# Mutating a minibinder against a DUF3168 domain-containing protein

The target is a DUF3168 domain-containing protein: MPNLADVTAAIISDLNSIPDISSSFEEIFSPPRREFKYPSLMIDLIRMERTEYYGFYDMSFLFTIFVKDKRSDGLRLLDILIKNFNRYSSKSELYNLSYVAEYNGGYNDFFDLDSGIIGITTLWRVRVIFL

The starting minibinder is: DEEEEKRRAAREILRRLGVEVDDDDEDVIELLREKAGERFADFAIQVFASGSPLAEDVLLMAKAYLR

This is the structural model for those sequences.
């Protein structure tokens, strides 16, 4: 039986281990969260599908970059994220799984005029084998 | 022969990972198991032997075992 929370935890741990990513974000987290630090990166699992292979899953995540006031800061952070994490593969001894992450194109953004918060949400495909 | 197909898959995986193996190496399945663990190795062999489009993703995963 797969533990879906372990996948999110493994991804967050790996993102924090990549210097260009960990130095760029004040916080990398999974929802729910009431207060954000800026800049931050939210990792949200939105879909899971089985493949024909036992223990092998096709997952979809939304990665949301939060910045204040400057959309160009968000786009710069997105470039860093894609450069370092697209086609990233990992073996997690702690969670007994392996995955590969892929930026699956496109993004949506929003701007909250009252707070100045800008969110840039991207779609990522993560294939996971539970060992 | 199903076992020979598994050996061919294991050889392809190992070669794609940069490990030198000969066409007549009979221990390629066990070699892959030593490098990537039994569970992942057998899974990877299954994906490659079946001709799945998922093989390239599995190859990327396998590279993590050799870093």
């Amino acid at each position: 039986m797969p533990n879906l929370a372990d996948v999110t935890a493994a991804i967050i741990s790996d993102l924090n281990s990549i210097p260009d990513i960990s130095s760029s974000f004040e916080e990398i987290f999974s929802p729910p969260r009431r207060e954000f630090k800026y800049p931050s990166l939210m990792i949200d699992l939105i879909r899971m599908e089985r493949t024909e292979y036992y223990g092998f899953y096709d997952m979809s995540f939304l990665f949301t970059i939060f910045v204040k006031d400057k959309r160009s800061d968000g786009l710069r952070l997105l470039d860093i994220l894609i450069k370092n994490f697209n086609r990233y593969s990992s073996k997690s001894e702690l969670y007994n799984l392996s995955y590969v992450a892929e930026y699956n194109g496109g993004y949506n953004d929003f701007f909250d005029l009252d707070s100045g918060i800008i969110g840039i949400t991207t779609l990522w495909r993560v294939r996971v084998i539970f060992l | 022969d199903e076992e020979e197909e598994k050996r061919r898959a294991a050889r392809e995986i190992l070669r794609r990972l940069g490990v030198e193996v000969d066409d007549d190496d009979e221990d390629v399945i066990e070699l892959l198991r030593e490098k990537a663990g039994e569970r992942f190795a057998d899974f990877a062999i299954q994906v490659f032997a079946s001709g799945s489009p998922l093989a390239e993703d599995v190859l990327l995963m396998a590279k993590a075992y050799l870093r």

Every structure and every verdict on binding here comes from prediction, not measurement.

Round 1. V58A and Y65L shrink two side chains on the binder's fourth helix. Val58 rests on target Phe56, while Tyr65 lies against Lys91 and hydrogen-bonds to Ser98. The change is predicted to hurt binding badly, so the starting design remains the parent sequence. No reliable complex emerges to show which mutation is responsible.

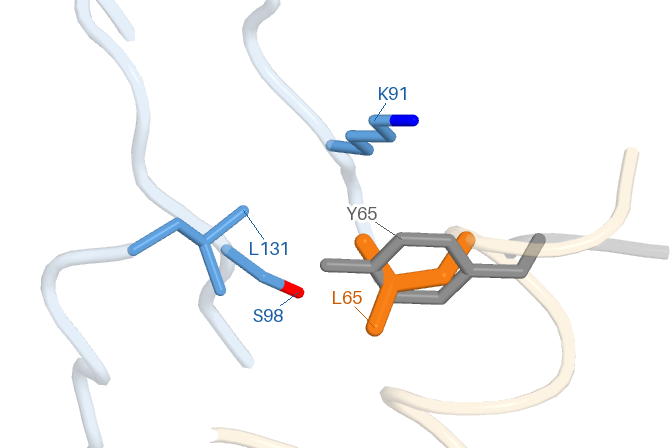
Y65L near Lys91, Ser98 and Leu131, with the old side chain gray, the new one orange and target residues blue. Dashes in these pictures mark polar contacts in a single prediction; the discussion ignores those that don't recur across predictions.

Round 2. L54Y replaces a fourth-helix leucine that touches target Thr51, Tyr53 and Phe56. The variant is predicted to bind far better and becomes the parent sequence. The tyrosine keeps those partners, reaches target Arg127 and hydrogen-bonds to Asp58. Its larger ring probably covers this patch more fully.

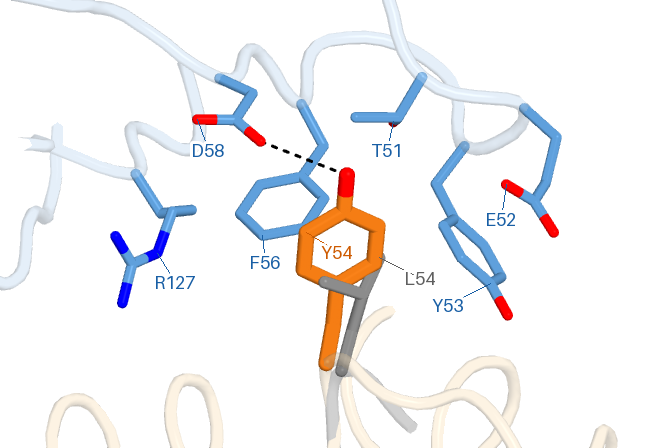
L54Y among target Thr51, Tyr53, Phe56, Asp58 and Arg127.

Round 3. V47A trims a third-helix contact with target Tyr53, and M61F replaces a fourth-helix methionine nestled among target Phe56, Ser98, Tyr99, Val100 and Arg127. The modelled grip loosens sharply, and the binder has no dependable placement. A rigid ring may not fit where methionine bends, though losing the valine could also matter.

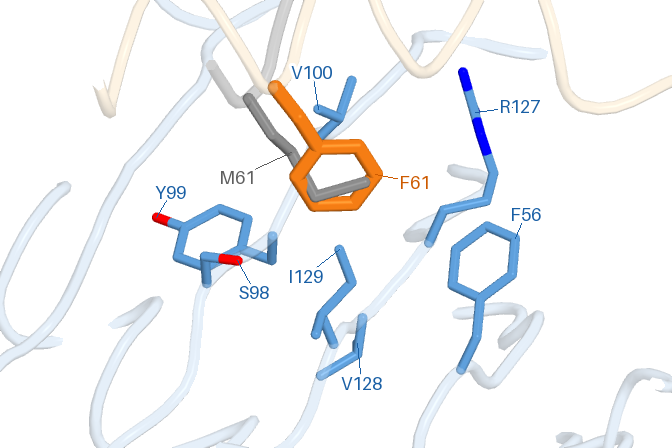
M61F among target Phe56, Tyr99, Val100 and Arg127.

Round 4. F43Y and Q46N alter the third helix, where Phe43 meets target Tyr53, Phe56 and Ile129, and Gln46 leans on Tyr53. The pair is predicted to hurt binding greatly. Tyr43 hydrogen-bonds to the backbone of target Tyr54, while binder Arg39 loses its bonds to that backbone and Phe130's. Asn46 only grazes Tyr53. Either disturbance could be costly.

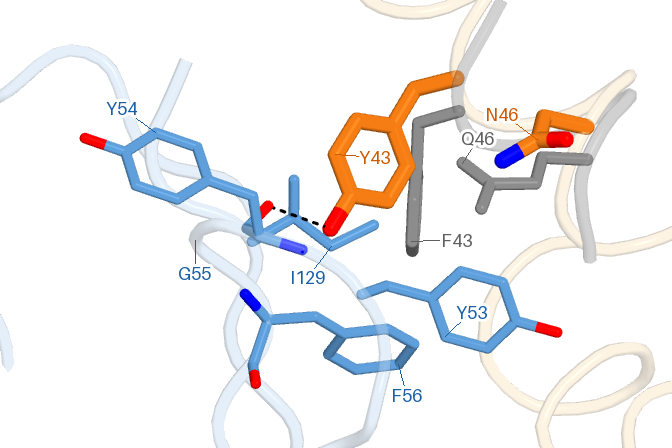
F43Y and Q46N beside target Tyr53, Tyr54, Phe56 and Ile129.

Round 5. F43H makes the ring against target Tyr53, Phe56 and Ile129 more polar, and A64F enlarges a fourth-helix alanine touching target Ser90. This variant is expected to bind far worse. With no trustworthy complex to inspect, buried polarity and crowding are both plausible causes.

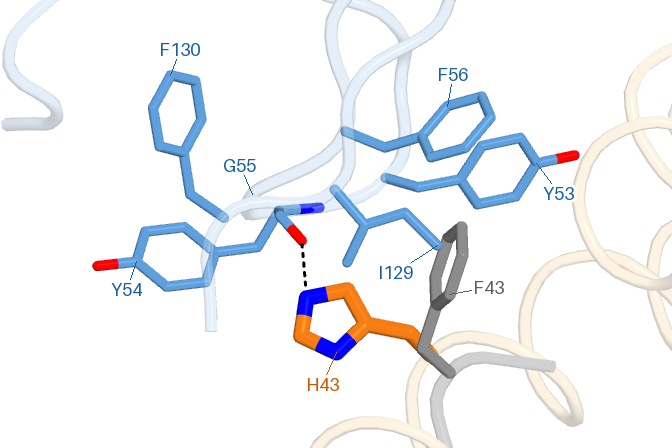
F43H near target Tyr53, Phe56 and Ile129.

Round 6. F43L and A64V put branched, nonpolar side chains at the same two sites, facing the target's Phe56 patch and Ser90. The predicted grip neither tightens nor loosens, and the parent sequence stays. Leu43 keeps all three of the phenylalanine's partners, and Val64 meets target Ser89. Position 43 seems to need hydrophobic bulk more than an aromatic ring.

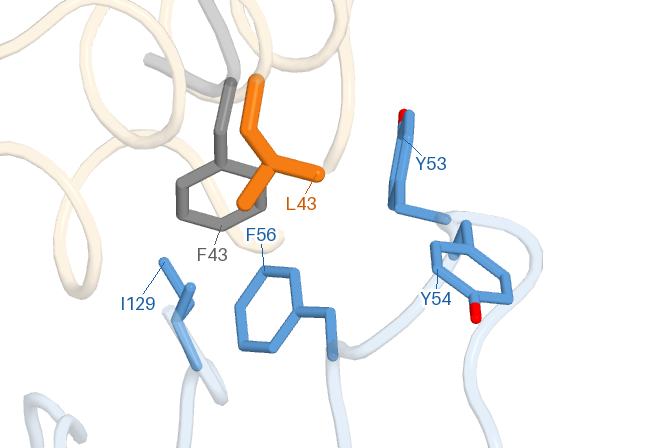
F43L against target Tyr53, Phe56 and Ile129.

Round 7. Y65M replaces the binder tyrosine that touches target Lys91 and bonds to Ser98. The change is computed to be about neutral and is not kept. Methionine gives up the hydrogen bond but touches Lys91 and target Leu131, suggesting that the bond is dispensable.

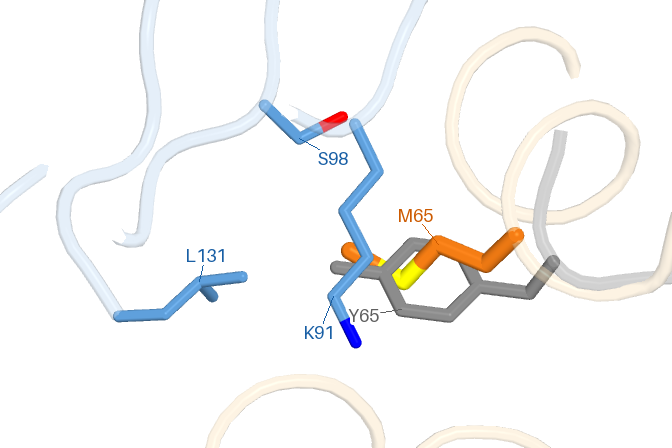
Y65M beside target Lys91, Ser98 and Leu131.

Round 8. F40N swaps a third-helix phenylalanine, seated on target Ile129 and Leu131, for a small amide. The variant is predicted to bind far worse, and no convincing arrangement of the two proteins emerges. Asparagine is probably a poor cover for those two greasy side chains.

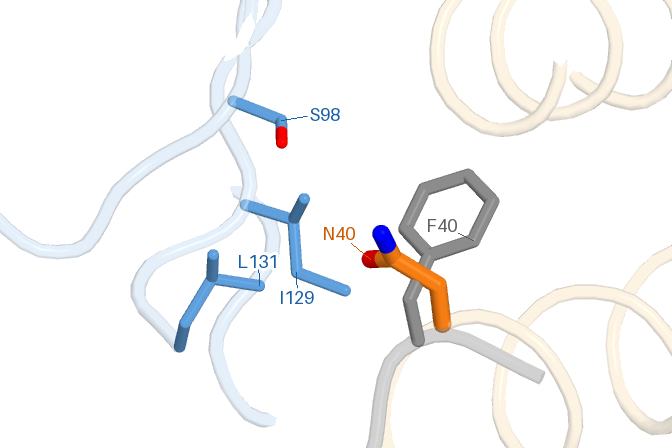
F40N near target Ile129 and Leu131.

Round 9. R39I removes a third-helix arginine that hydrogen-bonds to the target backbone at Tyr54 and Phe130 and lies along Ile129 and Leu131. The modelled grip loosens. Isoleucine retains only the Leu131 contact, and its short reach and lack of side-chain hydrogen-bond donors likely explain the drop.

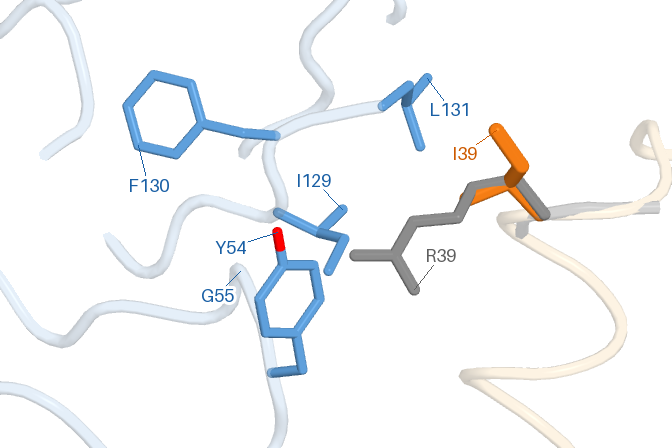
R39I near target Tyr54, Phe130 and Leu131.

Round 10. Y65L, now alone, again replaces the tyrosine contacting target Lys91 and Ser98. It is predicted to be roughly neutral and is set aside. Leucine still touches Lys91. Binder Tyr54 loses its bond to target Asp58, so that bond may matter little. The result also casts suspicion on V58A in round 1, although the parent sequence differs.

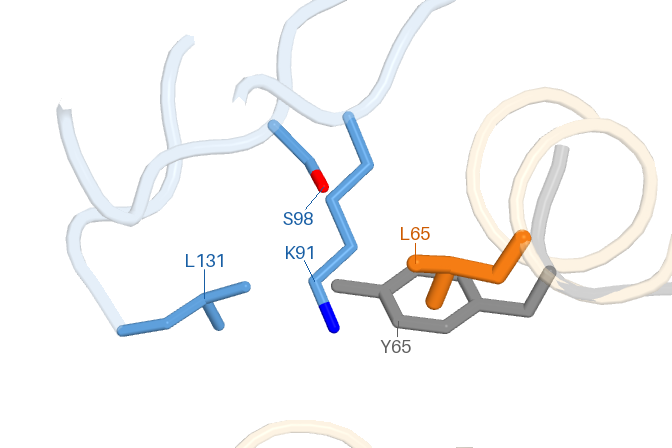
Y65L alongside target Lys91, Ser98 and Leu131.

Round 11. R39N shortens the arginine that bridges the backbones of target Tyr54 and Phe130, and Y65D puts an acid where tyrosine meets Lys91 and Ser98. The variant is expected to bind far worse. Asn39 bonds only to the backbone of target Leu131, while Asp65 forms a salt bridge with Lys91. That charge pair apparently cannot repay what the mutations remove.

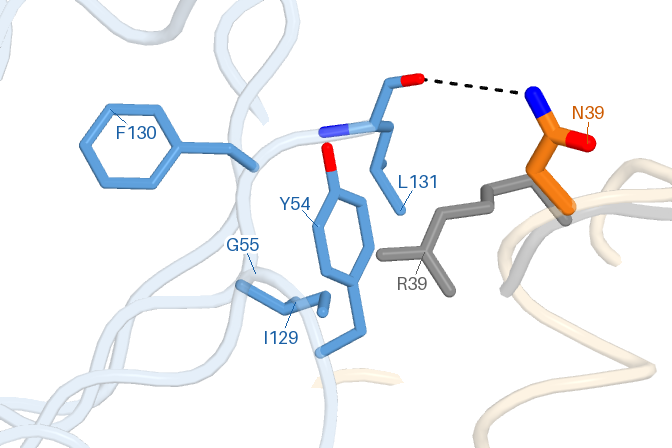
R39N beside target Tyr54, Phe130 and Leu131.

Round 12. F40V and F43H change both third-helix phenylalanines, which together cover target Tyr53, Phe56, Ile129 and Leu131. The computed grip weakens. Val40 merely brushes target Ser98, Ile129 and Leu131, while His43 keeps the old ring's partners and bonds to the backbone of target Tyr54. Thinner hydrophobic cover is a likely cause, but neither mutation is isolated.

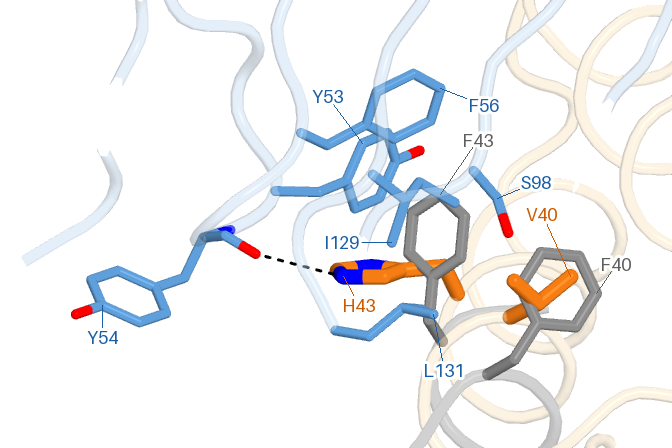
F40V and F43H among target Tyr53, Phe56, Ile129 and Leu131.

Round 13. F40E places a charge where phenylalanine covers target Ile129 and Leu131. The change is predicted to hurt binding severely. Glutamate forms a salt bridge with target Lys91 and still touches Leu131, but leaves Ile129. As with asparagine, losing a large nonpolar surface seems to be the problem.

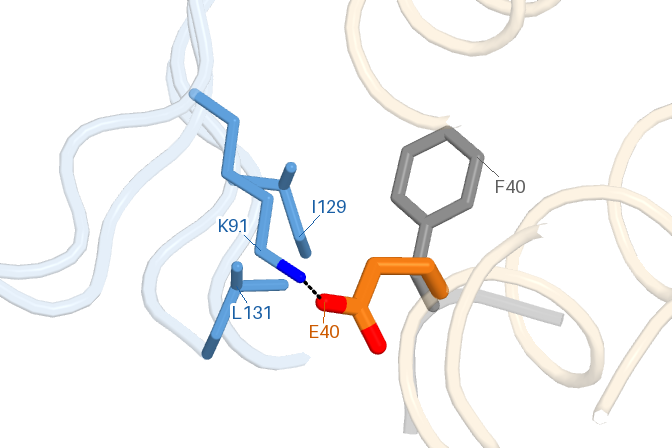
F40E near target Lys91, Ile129 and Leu131.

Round 14. Y54R replaces the binder tyrosine spanning target Thr51, Tyr53, Phe56, Asp58 and Arg127. The variant is predicted to bind far worse. Arginine pairs with target Glu52, but loses Asp58 and Arg127 and approaches the positively charged Arg125. Repulsion and lost ring packing probably outweigh the salt bridge.

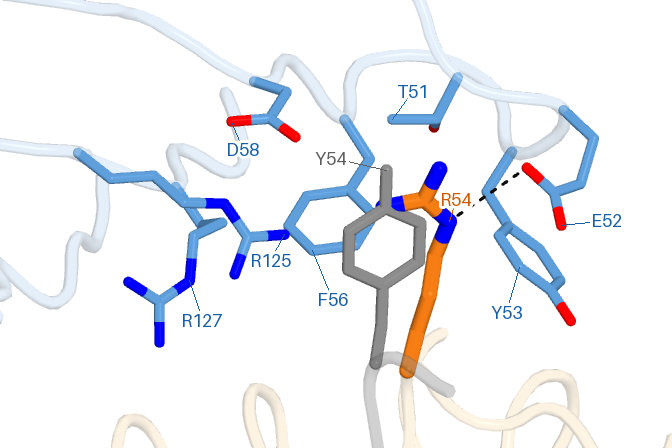
Y54R among target Glu52, Asp58, Arg125 and Arg127.

Round 15. F43Y, by itself, adds a hydroxyl to the ring touching target Tyr53, Phe56 and Ile129. The modelled grip loosens greatly. Of those three, Tyr43 keeps only Ile129. It again bonds to the backbone of target Tyr54, while binder Arg39 trades both its backbone bonds for one to Leu131. The hydroxyl may displace the arginine, which could also explain round 4.

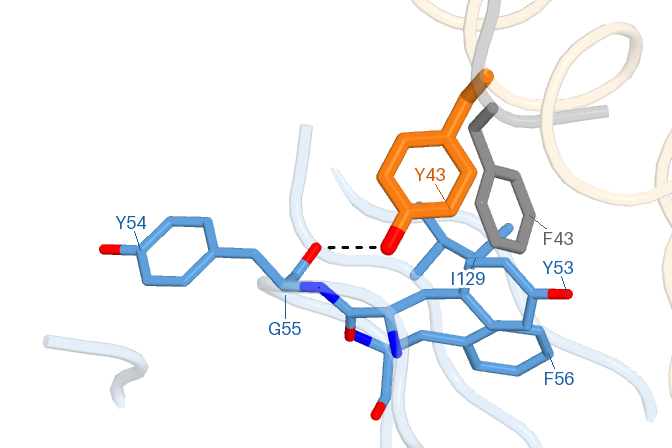
F43Y beside target Tyr53, Tyr54, Phe56 and Ile129.

Round 16. S50D replaces a third-helix serine hydrogen-bonded to target Tyr53, and Y65M replaces the tyrosine at target Lys91 and Ser98. The change is predicted to help binding, and both mutations are kept. Asp50 preserves the bond and also presses against Tyr53, while Met65 touches Lys91. Since Y65M alone is predicted neutral, S50D probably supplies the gain, at least in this pairing. Several hydrogen bonds disappear, so the contacts explain it only partly.

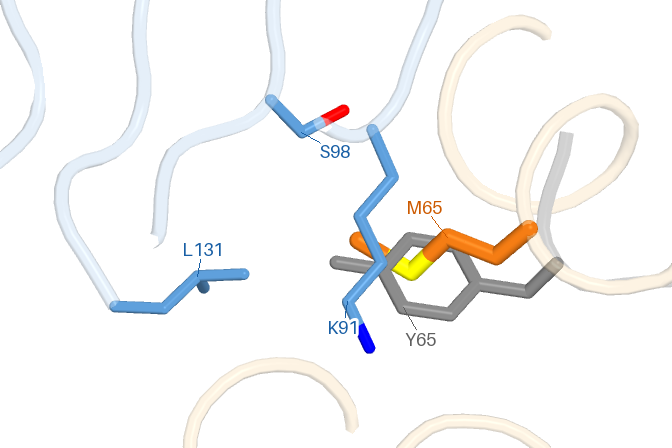
Y65M near target Lys91, Ser98 and Leu131.

The best design carries L54Y, S50D and Y65M, and is predicted to bind far better than the start: DEEEEKRRAAREILRRLGVEVDDDDEDVIELLREKAGERFADFAIQVFADGSPYAEDVLLMAKAMLR

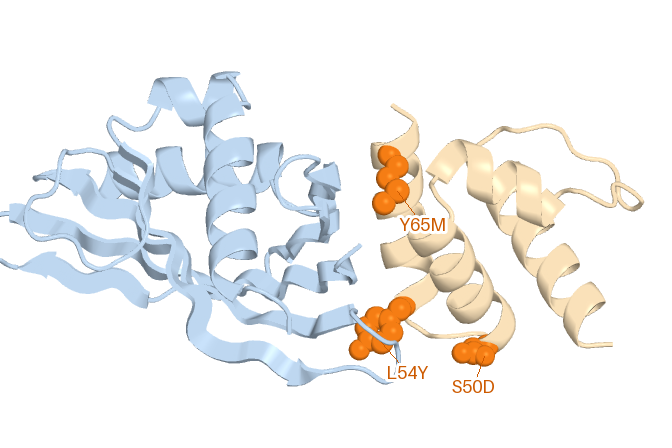
The final complex, with the target pale blue, the binder pale orange and the side chains changed by S50D, L54Y and Y65M as orange spheres.

For this target, the predictions favor broad nonpolar cover over its Tyr53, Phe56, Ile129 and Leu131. On the binder, that means phenylalanine at 40, phenylalanine or perhaps leucine at 43, and tyrosine at 54, the largest gain. They also favor arginine at 39 to reach the target backbone, and probably aspartate at 50 beside target Tyr53. Binder Val47 and Met61 look worth keeping, though they are only tested together. Position 65 is forgiving, accepting tyrosine, methionine or leucine.

The predictions disfavor small or polar residues at 40, tyrosine and possibly histidine at 43, shorter side chains at 39, and arginine at 54. Above all, they argue against giving up a well-seated hydrophobic contact for a new salt bridge or hydrogen bond.